The target was a Trm112 family protein from an Acidimicrobiaceae bacterium, and the binder was an antibody Fv. The site lay mainly across the target's N-terminus, the short helix after it, and a loop in which acidic residues lead into a hydrophobic stretch.

Target sequence: MALDTFLLELIEDPADHGVLRYVASRDVLYNPRTRQAYDVRDDIPVLLTSEVRAVDAAEHEEIMNDPSGRDTGRP

Starting Fv: VH: QVQLQQSGAELVRPGTSVKVSCKASGYLFTDSAIEWIKQRPGQGLEWIGVIAIKYDKTNYNEKFRVKATLTADKSSSTAYMQLSSLTSDDSAVYFCARSNVRYWGQGTLVTVSA VL: DIVMTQAAPSVPVTPGESVSISCRSSKSIVDSNGIIQLFWFLQRPGQSPQVLIYRLSKLASGVPDRFSGSGSGTAFTLRISRVEAEDVGVYYCMQPLEVRKTFGSGTRLEIK

Predicted structure:
Amino acid sequence: MALDTFLLELIEDPADHGVLRYVASRDVLYNPRTRQAYDVRDDIPVLLTSEVRAVDAAEHEEIMNDPSGRDTGRP
Amino acid sequence: QVQLQQSGAELVRPGTSVKVSCKASGYLFTDSAIEWIKQRPGQGLEWIGVIAIKYDKTNYNEKFRVKATLTADKSSSTAYMQLSSLTSDDSAVYFCARSNVRYWGQGTLVTVSA
Amino acid sequence: DIVMTQAAPSVPVTPGESVSISCRSSKSIVDSNGIIQLFWFLQRPGQSPQVLIYRLSKLASGVPDRFSGSGSGTAFTLRISRVEAEDVGVYYCMQPLEVRKTFGSGTRLEIK
């Protein structure tokens, strides 16, 4: 599963407008600055602050060290 | 189930315009992108462009930049492609798709005939 | 532009046997994570294309494991073992590495 290539170029955190770390294997768009993750469902990003979840230190390390992780925005 | 439902076949004259619709259901349309693909007999599949709905941003294959215009209506969950200045070369089946063309609509036949 | 080339316009196969379909890219289609961004589609007569394989070798949901994808560099192969009548159609490779997607010209699978 993967987000659309064009969407990945456009996505930013809805609150702080920074890049998110996308990890396809985990279906997540992660903000390492706030330690919050947005879901990806059916390859569609759920970029709603009301649906964000907190990420603990162990999951943070897993997300940040996943070799399939990619930051949003233009390459 | 994800579903993309396209409008019916069109028979149109050269020099006119046509608008094909693609109605989405069963997923978060506003947070998605809709892509359009042309298929002519003997020409294979050609990517036309994409619209990112939430951002109202488009990206076009340069070949189609003047020919095609992509729009969307969030309230009806419908994406549109308008083809202008039609010629016989525009006769094809046109598909909408999403998620890096992983999910496809059923196609819309456009026939341009004098 | 990344050009996708399928040199064979058709490939005959005897039912129950295996067949391979080739595709080449004009440039690298490896993303920044080292993943080869190659999709394979089947289009049966009168139908929309259906994804079989994504990211070179990952099987799409509901696709039988007799389909497999492989490759390296700019050369890629779709393998179909134990071919069945329902496998008839046109097979396309495609790259989504760039926003603009490009497709191979297609290879028709024909049952002998």

All structures and all changes in binding were computed, and none was checked by experiment. Numbering is sequential along each chain, and antibody residues are labelled heavy or light. Each step was built on and compared with the reference, the best design up to that point.

## Step 1: heavy Asp31His

Heavy Asp31, in CDR-H1, only grazed target Leu7, Ile44 and Pro45. With histidine there, predicted binding was improved, and the variant became the reference. The new side chain hydrogen-bonded to the backbone of target Pro45 and Leu47 and lay against Leu47 and Leu48. A ring probably suited this hydrophobic stretch better than a short, charged carboxylate.

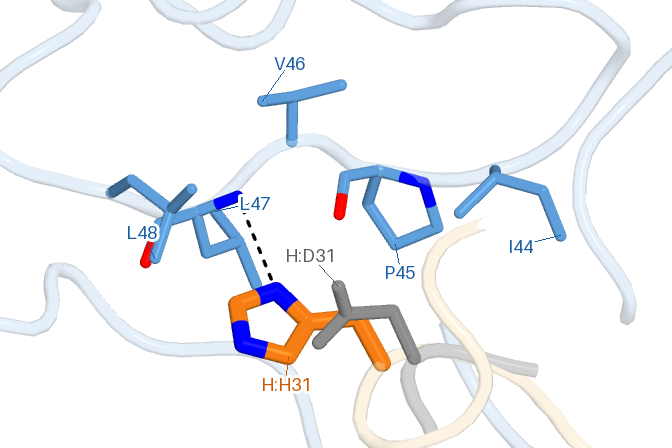
Heavy Asp31His beside target Ile44 to Leu48, with the old side chain gray, the new one orange and target residues blue. Throughout, dashed lines are the polar contacts of just the one model drawn; the text follows the consensus of the predictions, so the two can differ.

## Step 2: heavy Arg102Lys

In CDR-H3, heavy Arg102 rested on target Met1 and formed salt bridges with Asp42 and Asp43. Lysine was predicted to boost binding and was carried forward. It kept the Met1 contact and the Asp42 bridge. Heavy Leu28, heavy Ser99 and light Val51 gained contact with target Ile44, Asp4 and Met1 respectively, while heavy Asn100 lost hydrogen bonds to target Leu3 and Asp4. The slimmer cation may have let its neighbours settle differently.

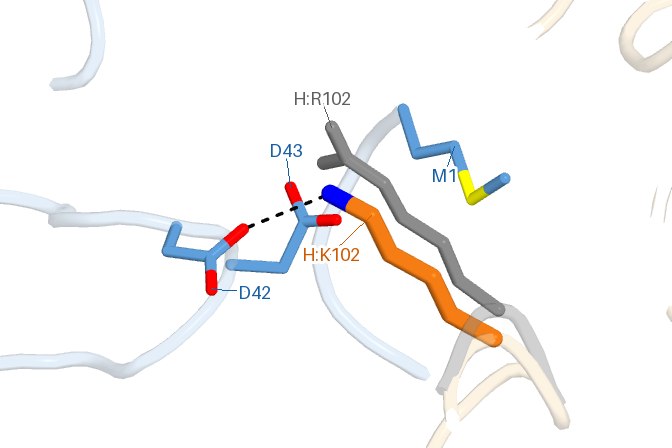
Heavy Arg102Lys with target Met1, Asp42 and Asp43.

## Step 3: heavy Ser32Phe

Heavy Ser32, in CDR-H1, made only faint contact with target Leu7 and Ile44. Phenylalanine sharply reduced predicted binding, and the complex could not be modelled with confidence. There was probably too little room for a large ring.

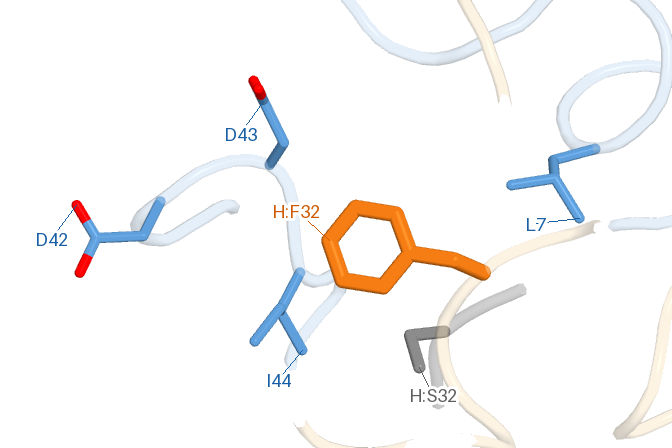
Heavy Ser32Phe near target Leu7 and Asp42 to Ile44.

## Step 4: heavy Tyr55Ile

Heavy Tyr55, in CDR-H2, leaned on Leu10 of the target helix. The swap to isoleucine was predicted to diminish binding greatly. No reliable pose emerged, so any explanation is tentative, but a short, branched side chain may have been a poor substitute for a flat ring.

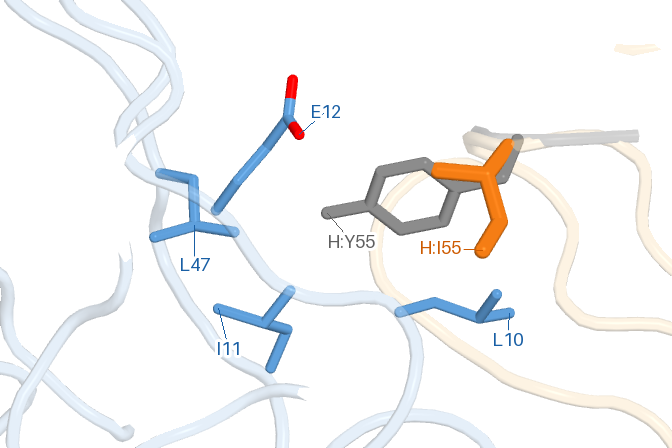
Heavy Tyr55Ile, laid onto the earlier design's pose, with target Leu10, Ile11, Glu12 and Leu47.

## Step 5: heavy Arg98Asp and heavy Tyr103Ile

Both CDR-H3 residues engaged target Asp42. Heavy Arg98 formed a salt bridge with it, hydrogen-bonded to its backbone and lay along target Ile44, while heavy Tyr103 touched Asp42 and hydrogen-bonded to it. Predicted binding was greatly reduced. Neither replacement held a lasting contact, and heavy Lys102 also lost its bridge to Asp42. Removing that aspartate's partners and adding a like charge nearby probably hurt, though the swaps' shares could not be separated.

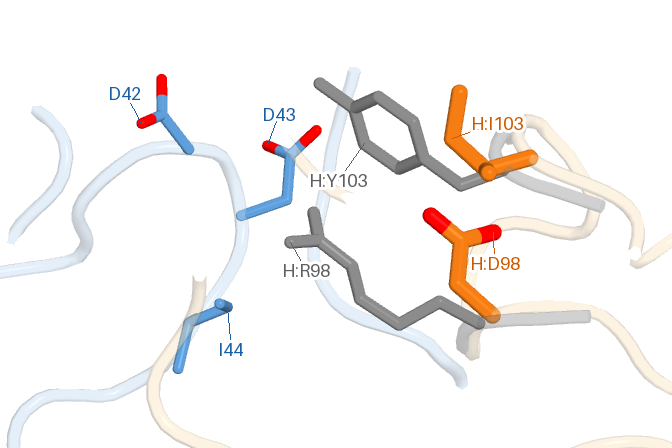
Heavy Arg98Asp and Tyr103Ile with target Asp42, Asp43 and Ile44.

## Step 6: heavy Leu28Lys and heavy Asn100Ser

Heavy Leu28, in CDR-H1, covered target Ile44 and Val46, and heavy Asn100, in CDR-H3, hydrogen-bonded to the backbone of target Ala2. Together the swaps reduced predicted binding. Both new residues merely brushed the target, and heavy His31 lost its hydrogen bond to target Leu47. The cost could have come from poorer hydrophobic packing, missing hydrogen bonds or both.

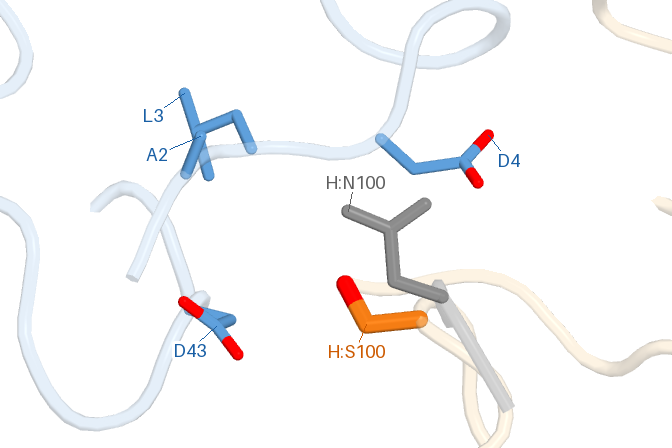
Heavy Asn100Ser beside target Ala2, Leu3, Asp4 and Asp43.

## Step 7: heavy Ser32Leu

Leucine replaced heavy Ser32, which sat just within reach of target Leu7 and Ile44. This was predicted to diminish binding strongly. The leucine packed against Ile44, but heavy Arg98 lost its own contact there, and hydrogen bonds from heavy His31 to target Leu47 and heavy Tyr103 to target Asp42 disappeared. The added bulk seems to have displaced its neighbours.

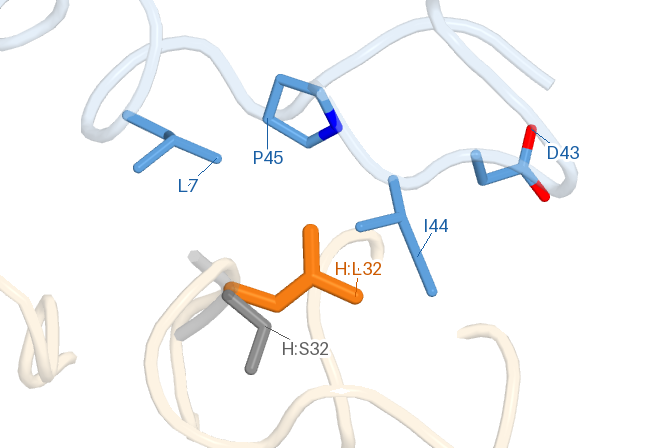
Heavy Ser32Leu with target Leu7, Asp43, Ile44 and Pro45.

## Step 8: heavy Arg98His and heavy Ser99Asn

Heavy Arg98 held target Asp42 and Ile44, and adjacent heavy Ser99 touched target Asp4. With both swapped, predicted binding was much reduced. The histidine only skimmed Ile44, the asparagine met target Asp43, and heavy Lys102 lost its bridge to Asp42. Histidine, shorter and mostly neutral, probably could not stand in for arginine, although the asparagine may also have contributed.

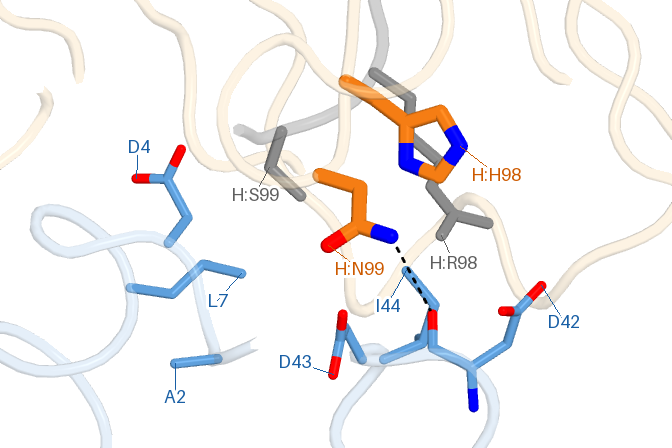
Heavy Arg98His and Ser99Asn with target Asp4 and Asp42 to Ile44.

## Step 9: heavy Leu28Trp and light Glu98Thr

Heavy Leu28 lay on target Ile44 and Val46, while light Glu98, in CDR-L3, scarcely reached target Thr5. The pair was predicted to diminish binding. Tryptophan kept the leucine's contacts and added target Arg41, and the threonine stayed marginal. Heavy His31 lost its hydrogen bond to target Leu47, which may have mattered, but neither swap was tested alone.

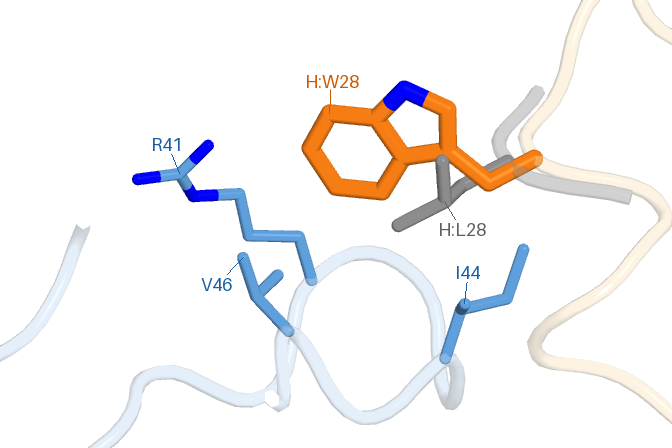
Heavy Leu28Trp near target Arg41, Ile44 and Val46.

## Step 10: heavy Leu28Glu

Here heavy Leu28, the partner of target Ile44 and Val46, was changed by itself. Predicted binding was reduced. Glutamate retained only a glancing contact with Ile44, and the bond from heavy His31 to target Leu47 was again absent. A carboxylate was probably a poor match for these nonpolar side chains.

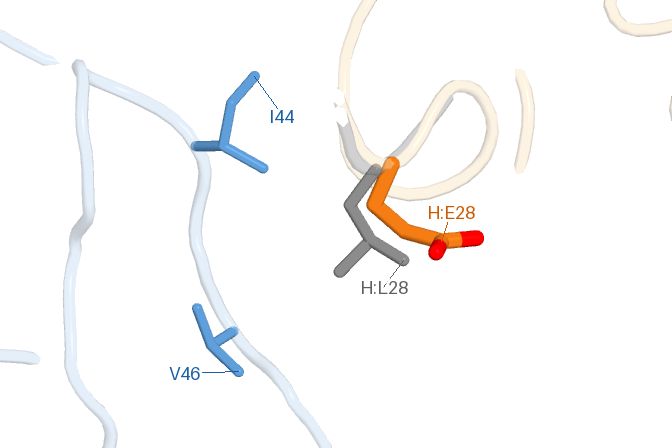
Heavy Leu28Glu beside target Ile44 and Val46.

## Step 11: heavy Tyr27Phe

Heavy Tyr27, in CDR-H1, sat against target Ile44. Removing its hydroxyl left predicted binding essentially unchanged, and the reference kept tyrosine. Phenylalanine made the same contact, although heavy Leu28 slipped off Ile44. The ring appeared to be enough for this packing.

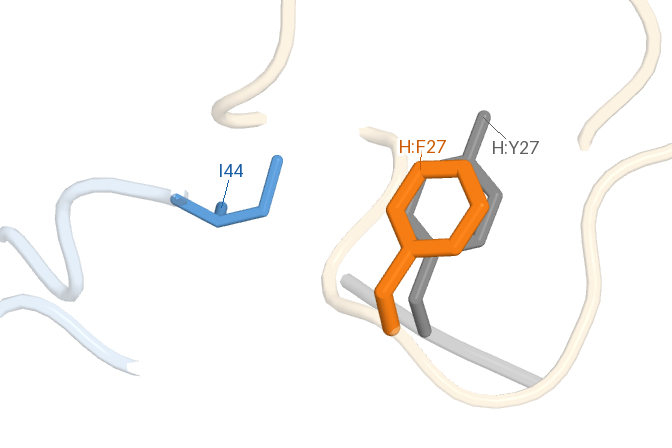
Heavy Tyr27Phe next to target Ile44.

## Step 12: light Phe39Arg

Light Phe39, in CDR-L1, packed against target Met1. Arginine was predicted to diminish binding. It hardly touched Met1, and although heavy Asn100 gained hydrogen bonds along target Leu3 to Thr5, heavy Lys102 lost its bridge to target Asp42. The methionine likely preferred an aromatic face to a charged group.

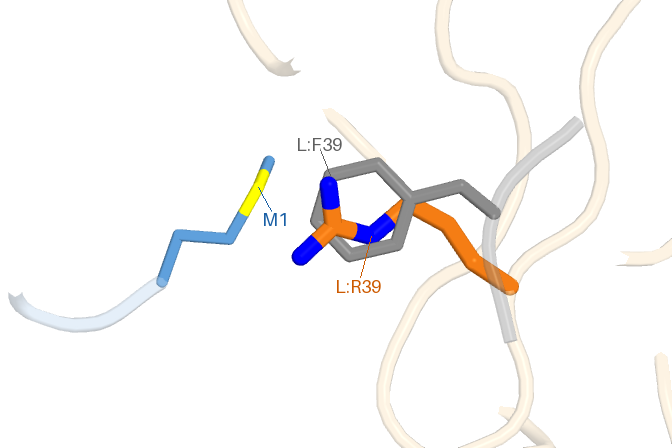
Light Phe39Arg next to target Met1.

## Step 13: heavy His31Phe and light Ala60Leu

Heavy His31 hydrogen-bonded to the backbone of target Pro45 and Leu47 and rested on Leu47 and Leu48. Light Ala60, in CDR-L2, had no consistent target contact. The two swaps improved predicted binding and gave the new reference. Phenylalanine gave up the hydrogen bonds but packed against Pro45, Leu47 and Leu48, while the leucine just reached target Met1. Nonpolar contact may have outweighed the lost bonds, but the gain could not be assigned to either swap.

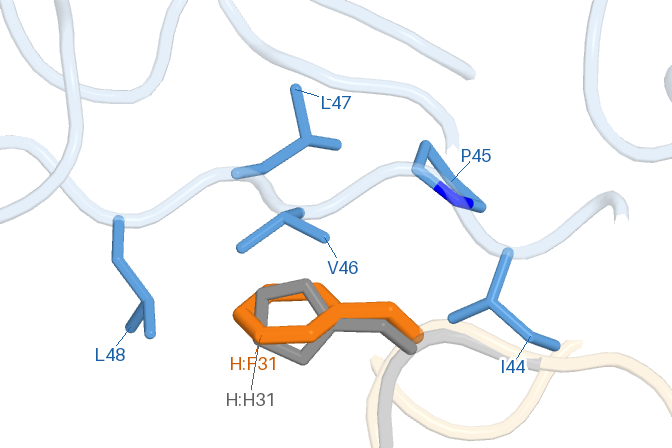
Heavy His31Phe along target Ile44 to Leu48.

## Step 14: heavy Ala52Phe

Heavy Ala52, in CDR-H2, touched Phe6 of the target helix. With phenylalanine, predicted binding was sharply reduced. The ring reached target Leu10 and Ile11 as well as Phe6, while heavy Ser99 lost contact with target Asp4. These contacts did not explain so large a drop, though crowding against the helix is plausible.

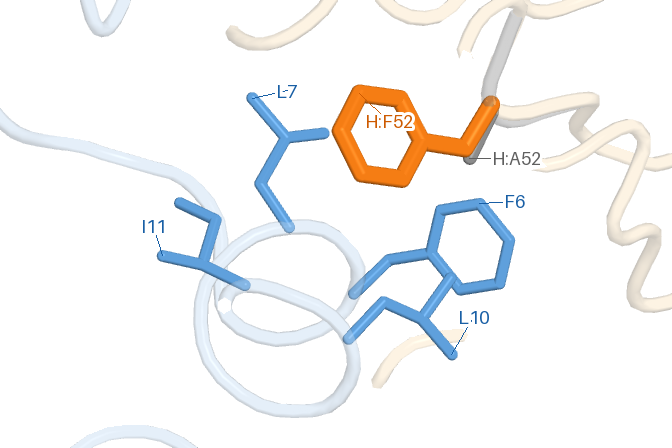
Heavy Ala52Phe with target Phe6, Leu7, Leu10 and Ile11.

## Step 15: heavy Arg98Thr

This step changed only heavy Arg98, which bonded to target Asp42 and lay along Ile44. Threonine was predicted to diminish binding greatly. It made no persistent contact, and heavy Tyr103 stopped packing against Asp42. A new bridge from heavy Lys102 to target Asp43 did not compensate. Arginine's combination of reach and positive charge was probably what every replacement at this position lacked.

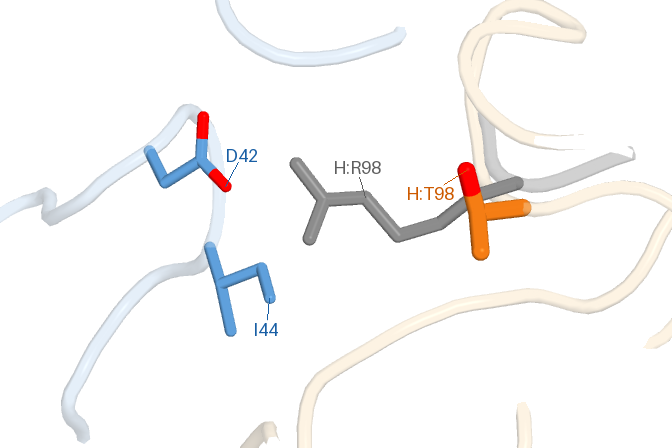
Heavy Arg98Thr beside target Asp42 and Ile44.

## Step 16: heavy Ser32Leu

Heavy Ser32, still lightly touching target Leu7 and Ile44, was swapped for leucine in the updated reference. Predicted binding was again greatly reduced. Leucine met Ile44, but target Asp42 lost its salt bridge to heavy Arg98 and its hydrogen bond to heavy Tyr103. As in step 7, bulk here appeared to disturb the neighbouring polar network.

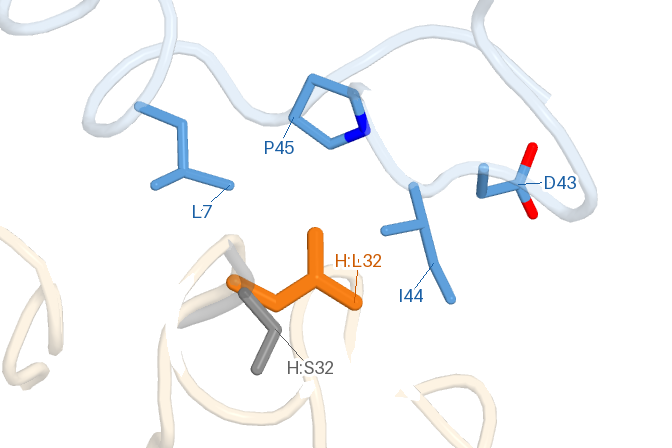
Heavy Ser32Leu near target Leu7 and Asp43 to Pro45.

## Step 17: heavy Tyr55Phe

Heavy Tyr55, resting on target Leu10, became phenylalanine. Predicted binding was about unchanged, so the swap was not kept. The ring contacted target Leu10 and Ile11. Set beside the isoleucine of step 4, this suggested that aromatic shape mattered more than the hydroxyl.

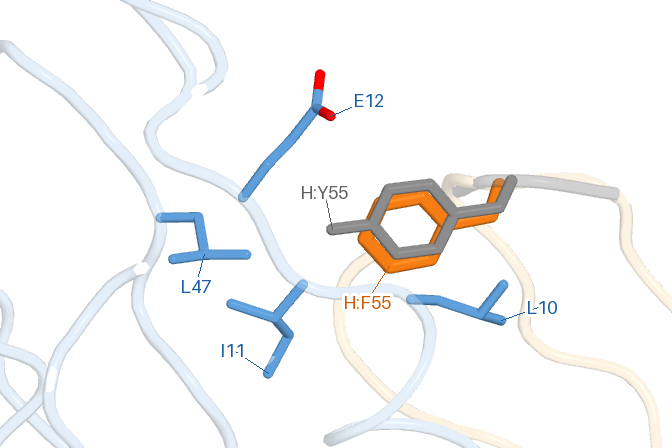
Heavy Tyr55Phe with target Leu10, Ile11, Glu12 and Leu47.

## The final design and what the target favored

The best design came from step 13. It differed from the start by heavy Asp31Phe, heavy Arg102Lys and light Ala60Leu. Its predicted binding was greatly improved over the starting Fv, and its interface was modelled with confidence.

Final Fv: VH: QVQLQQSGAELVRPGTSVKVSCKASGYLFTFSAIEWIKQRPGQGLEWIGVIAIKYDKTNYNEKFRVKATLTADKSSSTAYMQLSSLTSDDSAVYFCARSNVKYWGQGTLVTVSA VL: DIVMTQAAPSVPVTPGESVSISCRSSKSIVDSNGIIQLFWFLQRPGQSPQVLIYRLSKLLSGVPDRFSGSGSGTAFTLRISRVEAEDVGVYYCMQPLEVRKTFGSGTRLEIK

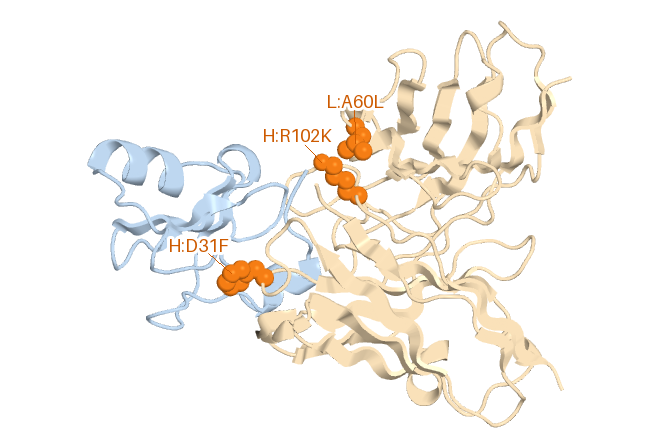
The whole final complex, with the target pale blue, the binder pale orange and side chains that differ from the start as orange spheres.

At the target's acidic loop, the predictions favored positive charge and hydrogen-bond donors around Asp42: arginine at heavy 98, lysine over arginine at heavy 102, and probably tyrosine at heavy 103, which was never changed alone. Along target Ile44 to Leu48 they favored largely nonpolar cover, with an aromatic ring at heavy 27, leucine at heavy 28 and a ring in place of the acid at heavy 31. Aromatic side chains were also preferred at heavy 55, against target Leu10, and at light 39, against target Met1.

The predictions disfavored bulk at heavy 32 and heavy 52, where serine and alanine fared far better even though larger residues could touch more of the target. They also disfavored charged replacements at heavy 28 and light 39, and every variant that gave up heavy Arg98.